# A nanobody against a DUF2004 domain-containing protein

A tryptophan lies on a strand of the target, a DUF2004 domain-containing protein from Nocardiaceae, with a second tryptophan and several acidic residues nearby. All structures and binding changes described here were computed, and none was measured.

Target sequence: MIQLTSRFVGQLDFGDDSVAGAALPAGVHGFGAGAWYWIHGDETLTQSELDKAEAALRDMAALVAEALVAFAAELSDSRSTTSSFREFHLEEIPEEMVCDLFDVDTCEVVTDEVFLDHLVLVGIAINPAAKERVLALDFAIGADKPTDQLLVAVWDRNGTVTAHHES

Starting nanobody: QVQLQESGGGLVQPGGSLRLSCAASGRTESIYDMSWFRQAPGKEREFVAVASKSGGSTFYADSVQGRFTVSRDDAKNTVYLQMNSLKPEDTAVYYCAIAIRAGGFSFLPYWGQGTQVTVSA

This is the structural model for those sequences.
């Protein structure tokens, strides 16, 4: 039986569902204590593939910055995934909660900057053997997560970042 | 949304035992991992144990291995933490956390309000 070891969560067991995971330990840079880490794979995944994928996570602040740049670029297009995610929250949340959610004195306008500043990283997923969804960073609006909605930055093997809306 | 209700904390002498429970309600059909964290005064929140959905696998922090047992009852959407051989160093607020499977490969984490465990002579 081949045993894989993650530098973050120790020895892995993928079971039948091809996912191994645990919450990241407190103190992983750039993340709250509640951020969750998931490794996708199966019994064919090699230790070398896992090591390479996890080495790419050494600078999480840079990866978060890349995600935010991708989201910001989408906000100029009202039909984009990121714009749709923002509008969902503005329309589905009572106005008084919008002020609290975005920490603004008035609920009149949530600017692009305010919106982006309130995205909270809540999940990190890698798929070391994949070509299309190698890394995903899951963001929620606010620490209390008033909705079940996630804005997700996804890297492919070439380093291209795309935005996705999941729930 | 998911609501988590923790119970079972309290004051216990060193060497004693406690059993924590955490019941989930609401959006429970997609519950994946169920886990326990703790936070001692002046320290960061730390992982304690997880009951993985797949195959009933469990993982433990080194500091509790062999003393704590995590288990889950999926019919009740409840996770338990049996804590034996308790030490003063185990004193902390214990938090239940669950992951709900979202679309794609994403998960939504939810946290309980916490329950105090105090181990003192």

Numbering runs sequentially along each chain. Replacements always belong to the nanobody, and the parent sequence is the best design up to that step.

## Step 1

Y32I (CDR1), S57A (CDR2) and L108W (CDR3) sharply lowered predicted affinity, leaving no reliable pose. Nanobody Y32 and S57 had hydrogen-bonded to target D17 and D13, which neither new side chain could do. L108 had rested against target D148 and L150.

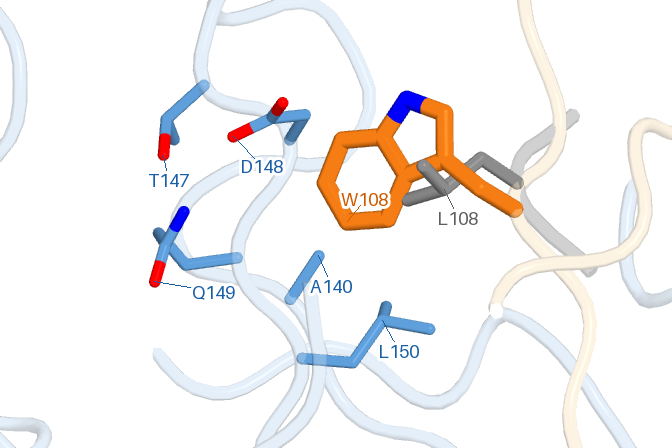
L108W near target D148 and L150, with the old side chain gray, the new one orange and target residues blue. In every panel, a dashed line is a polar contact in that particular model; the text goes by what most predictions agree on, which may be fewer bonds.

## Step 2

G103N and Y110K, both in CDR3, were predicted to be very harmful. Nanobody G103 had formed a backbone hydrogen bond with target S167, and Y110 had bonded to target D148. Lysine might seem suited to that aspartate, but the variant could not be placed confidently.

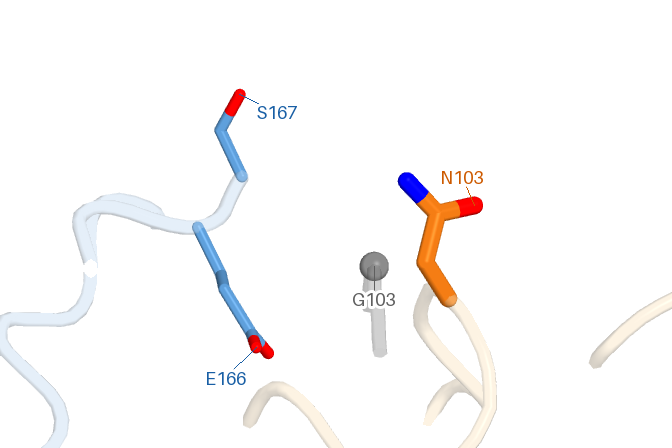
G103N beside target E166 and S167.

## Step 3

With D33V (CDR1), S57Y (CDR2) and F107L (CDR3), predicted affinity fell steeply. Nanobody D33 had lain against target W36 and W38, and F107 against target V19 and W38. Losing that aromatic ring or the serine's bond to target D13 may have mattered, but the pose was uncertain.

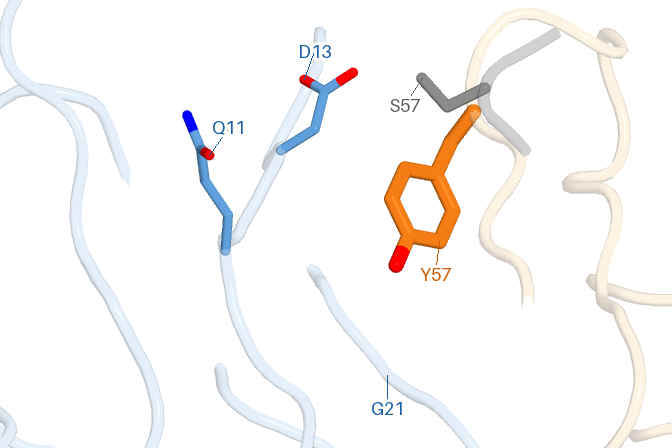
S57Y near target Q11 and D13, overlaid on the earlier pose.

## Step 4

Y32R (CDR1) with G103M (CDR3) ranked lower. Despite its charge, arginine did not pair with target D17 and kept only the tyrosine's contact with target V19. Methionine preserved the backbone bond to target S167, making the lost tyrosine the likelier cause.

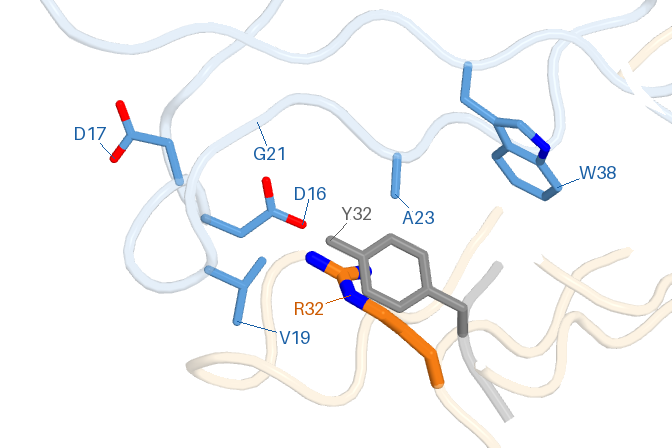
Y32R near target D17, V19 and W38.

## Step 5

I98V, F105I and F107D, all in CDR3, were expected to reduce affinity greatly, and no dependable pose emerged. Nanobody I98 had only grazed target W36, while F105 had lain against target H40 and R133. Aspartate probably suited the hydrophobic site of nanobody F107 poorly.

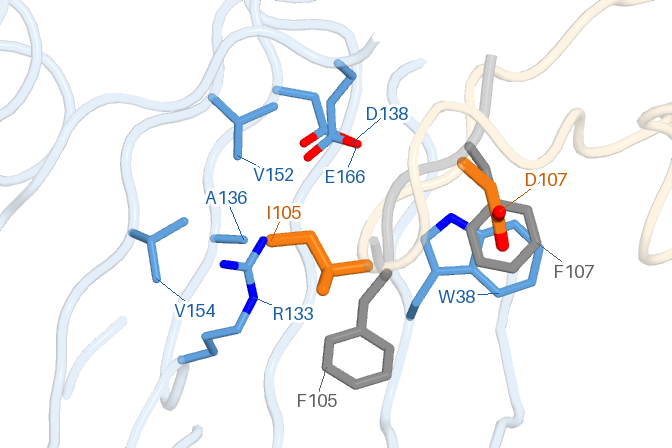
F105I and F107D with target W38, R133 and D138.

## Step 6

A99V, A102L and S106H, all in CDR3, raised predicted affinity and entered the parent sequence. Valine stayed on target W36 and W38, while leucine kept target S167 and also reached L150. Histidine retained serine's hydrogen bond to target D138 and added packing on D138, V152 and E166. Fuller coverage plausibly helped, although no replacement was isolated.

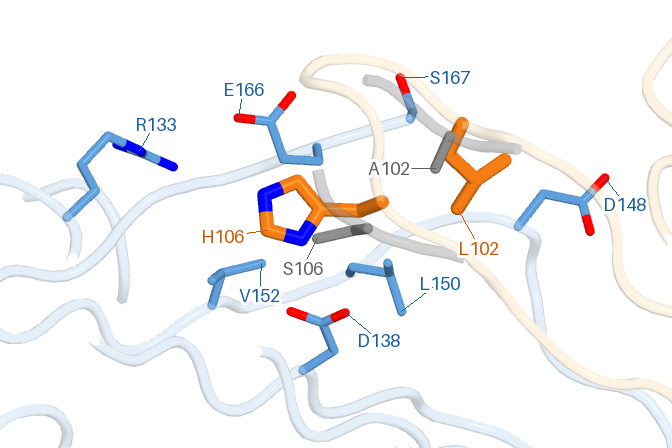
S106H and A102L with target D138, L150, V152, E166 and S167.

## Step 7

I100T and G104L in CDR3 ranked far lower. Neither position had much target contact before or after. Elsewhere, nanobody Q1 lost its hydrogen bond and R27 its salt bridge to target D148, hinting at an indirect effect through loop shape.

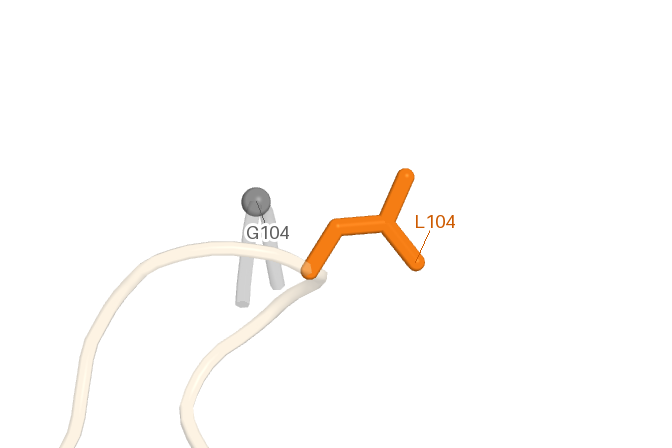
G104L, with the old binder overlaid on the new pose and no target residue close enough to draw.

## Step 8

Predicted affinity dropped heavily with G55Y (CDR2), F107V and P109L (both CDR3), and the pose became uncertain. Nanobody G55 had no steady contact, but P109 had sat on target W36 and V122. Removing both its rigid ring and that of F107 may have unsettled CDR3.

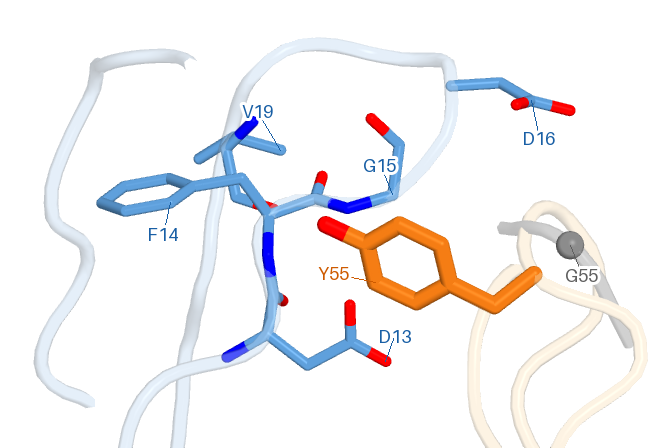
G55Y near target D13 and D16, overlaid on the earlier pose.

## Step 9

S35I (CDR1) and L102V (CDR3) were predicted to be strongly harmful. Isoleucine packed on target W36, which serine had only brushed, and valine kept leucine's partners while adding target E166. These local contacts did not explain the decline, though nanobody Q1 lost its bond to target D148.

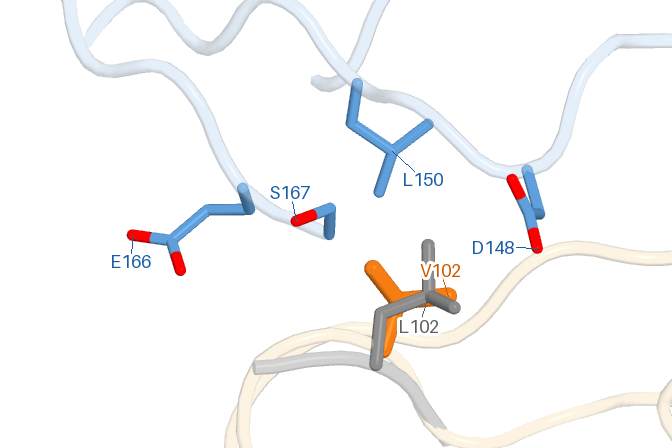
L102V with target L150, E166 and S167.

## Step 10

D33I (CDR1) and G103S (CDR3) were expected to enhance affinity and joined the parent sequence. The aspartate had by now scarcely reached target W38, whereas isoleucine packed on both tryptophans, a natural match for a nonpolar side chain. Serine kept the backbone bond to target S167 and added hydrogen bonds to target E166 and the S167 backbone. Either replacement, or both, could have been responsible.

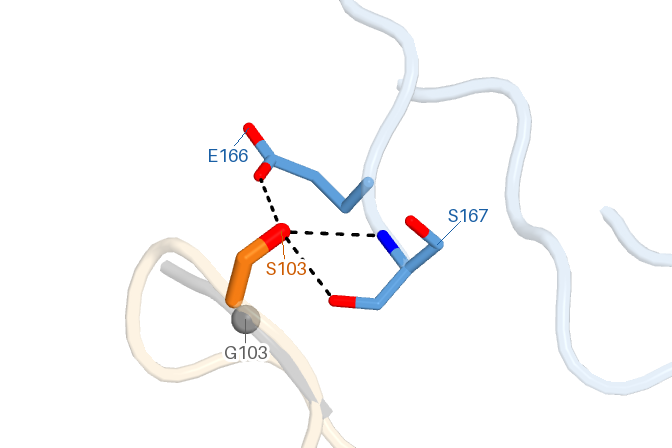
G103S beside target E166 and S167.

## Step 11

Y32F (CDR1), L102Y and L108E (both CDR3) ranked much lower, without a trustworthy pose. Phenylalanine lacked the hydroxyl for bonding to target D17, and tyrosine added bulk near target L150. Glutamate replaced a leucine nestled against target V122, P146 and D148, possibly inviting charge repulsion.

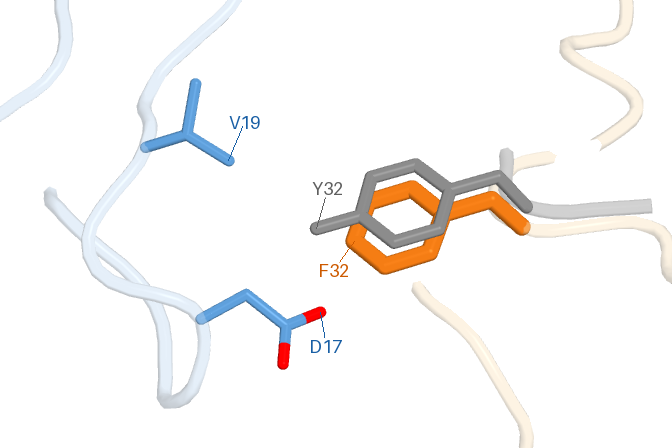
Y32F near target D17 and V19, overlaid on the earlier pose.

## Step 12

The CDR3 replacements V99R, L102F and F107L brought a large fall in predicted affinity. Nanobody V99 and F107 had both packed on target W38, and L102 on target L150. Arginine may have been too long and polar there, but no convincing pose was available to show it.

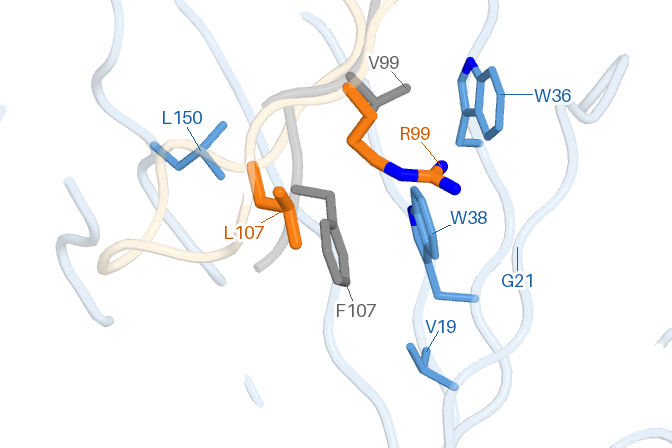
V99R and F107L near target V19, W36 and W38, overlaid on the earlier pose.

## Step 13

S103G and H106S, restoring the starting CDR3 residues, were expected to reduce affinity severely. Glycine lost the hydrogen bonds to target E166 and S167. Serine still touched target E166 but gave up histidine's contacts with target D138 and V152. The result supported these polar interactions as a pair.

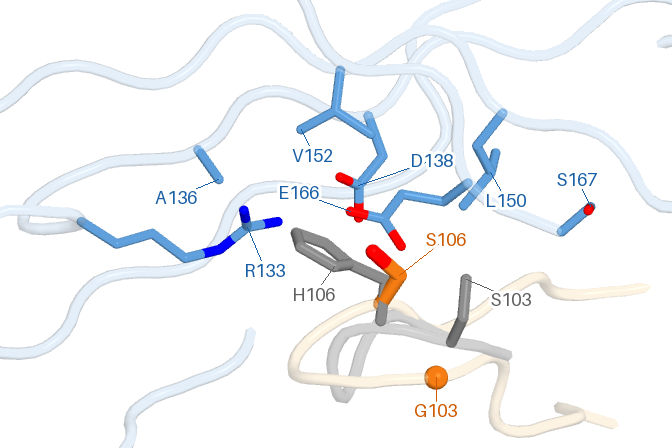
H106S and S103G with target D138, V152, E166 and S167.

## Step 14

Predicted affinity fell with Y32F (CDR1), G104Q and F105W (both CDR3). Phenylalanine packed more broadly but lost the hydrogen bond to target D17. Tryptophan kept target H40 while exchanging D17 and V19 for R133. Glutamine made little contact, and neighboring nanobody S103 lost its bonds to target S167, suggesting a disturbed loop.

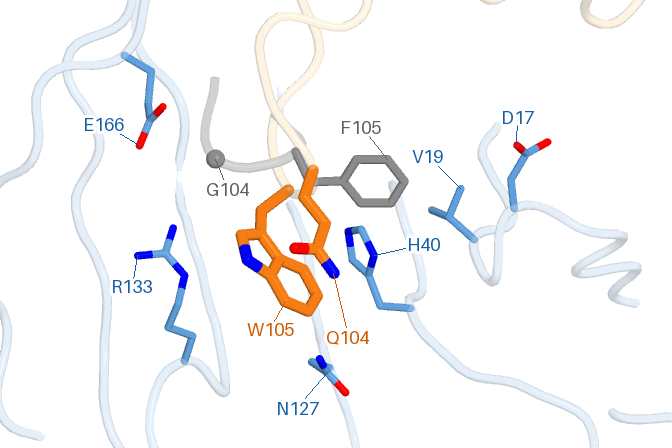
F105W and G104Q near target H40, R133 and E166.

## Step 15

A97M and F105L in CDR3 ranked far below the parent sequence. Methionine reached target W36, which alanine had barely met, and leucine kept target V19 and H40 but lost D17. Nanobody I33 and V99 lost contact with target W38, so the added bulk may have disrupted existing packing.

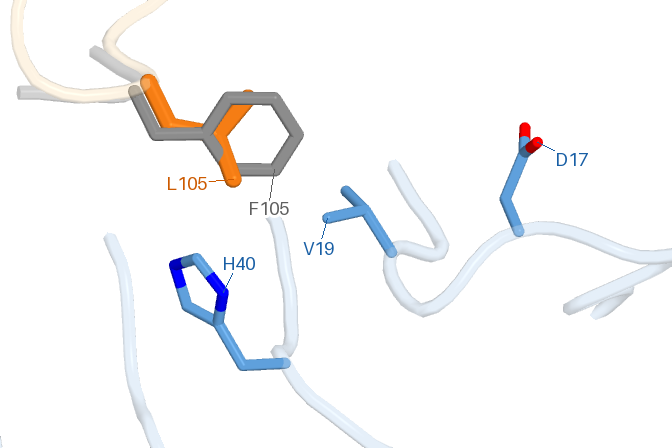
F105L with target D17, V19 and H40.

## Step 16

Y32R, S35Y (both CDR1) and Y110F (CDR3) were predicted to be highly harmful. The new tyrosine packed on target W36, but arginine hardly touched target D17. Phenylalanine stayed against target P146 without the former hydrogen bond to its backbone, and nanobody Q1 also let go of that loop. The lost polar contacts probably outweighed the new packing.

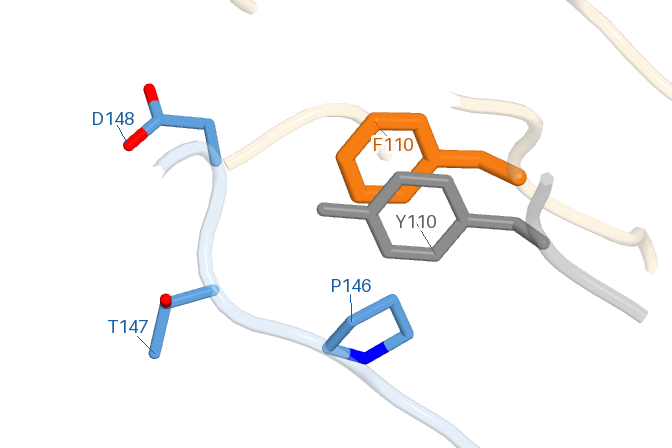
Y110F with target P146, T147 and D148.

## Step 17

A97L, F105Y and F107V in CDR3 sharply reduced predicted affinity and left the binding mode unresolved. They added bulk near target W36, introduced a hydroxyl near target H40 and removed the ring against target V19 and W38. Their separate effects remained unknown.

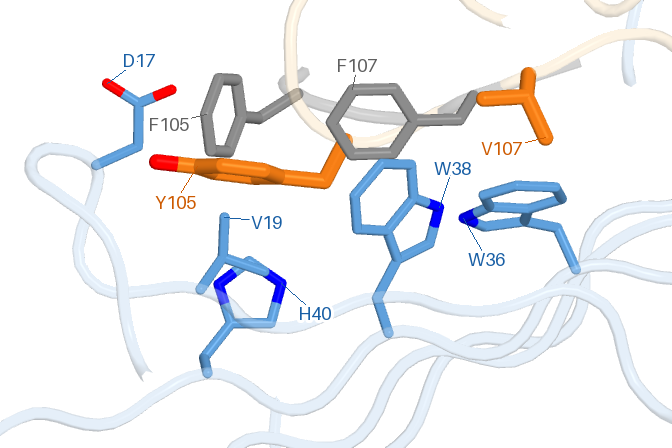
F105Y and F107V with target V19, W38 and H40.

## Step 18

I100L, L102R and L108F in CDR3 ranked far lower and gave no credible pose. Nanobody I100 had only skimmed target D148. The two leucines had fitted against target L150 and V122, respectively, where a charged chain and a larger ring may have been awkward.

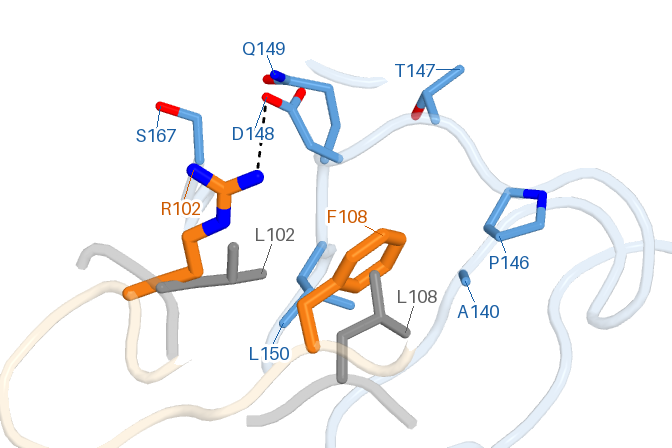
L108F and L102R near target P146, D148, L150 and S167.

## What the predictions favor

The best design came from step 10 and carried D33I, A99V, A102L, G103S and S106H. It ranked far above the start, with a confidently predicted interface.

Final nanobody: QVQLQESGGGLVQPGGSLRLSCAASGRTESIYIMSWFRQAPGKEREFVAVASKSGGSTFYADSVQGRFTVSRDDAKNTVYLQMNSLKPEDTAVYYCAIVIRLSGFHFLPYWGQGTQVTVSA

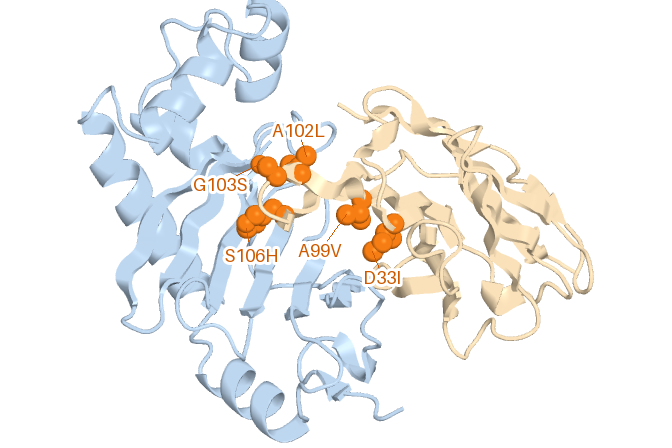
The final complex, with the target pale blue, the nanobody pale orange and changed side chains as orange spheres.

The predictions favor a hydrophobic center over target W36 and W38, formed by branched side chains at nanobody positions 33 and 99 together with F107, P109 and framework F37 and W111. Nanobody leucines 102 and 108 extend it toward target L150 and V122, while F105 covers target V19 and H40.

Around that center, they favor hydrogen-bonding side chains: nanobody Y32 for target D17, S103 for target E166 and S167, H106 for target D138, and Y110 for the target P146 backbone. Nanobody Q1 bonds to the same loop, and R27 forms a salt bridge with target D148.

Because replacements always came in groups, the cautions are inferences. The predictions argue against removing Y32 or F107 from the nanobody, enlarging its positions 35, 97 or 104, or placing charges at its positions 99, 102, 107 or 108.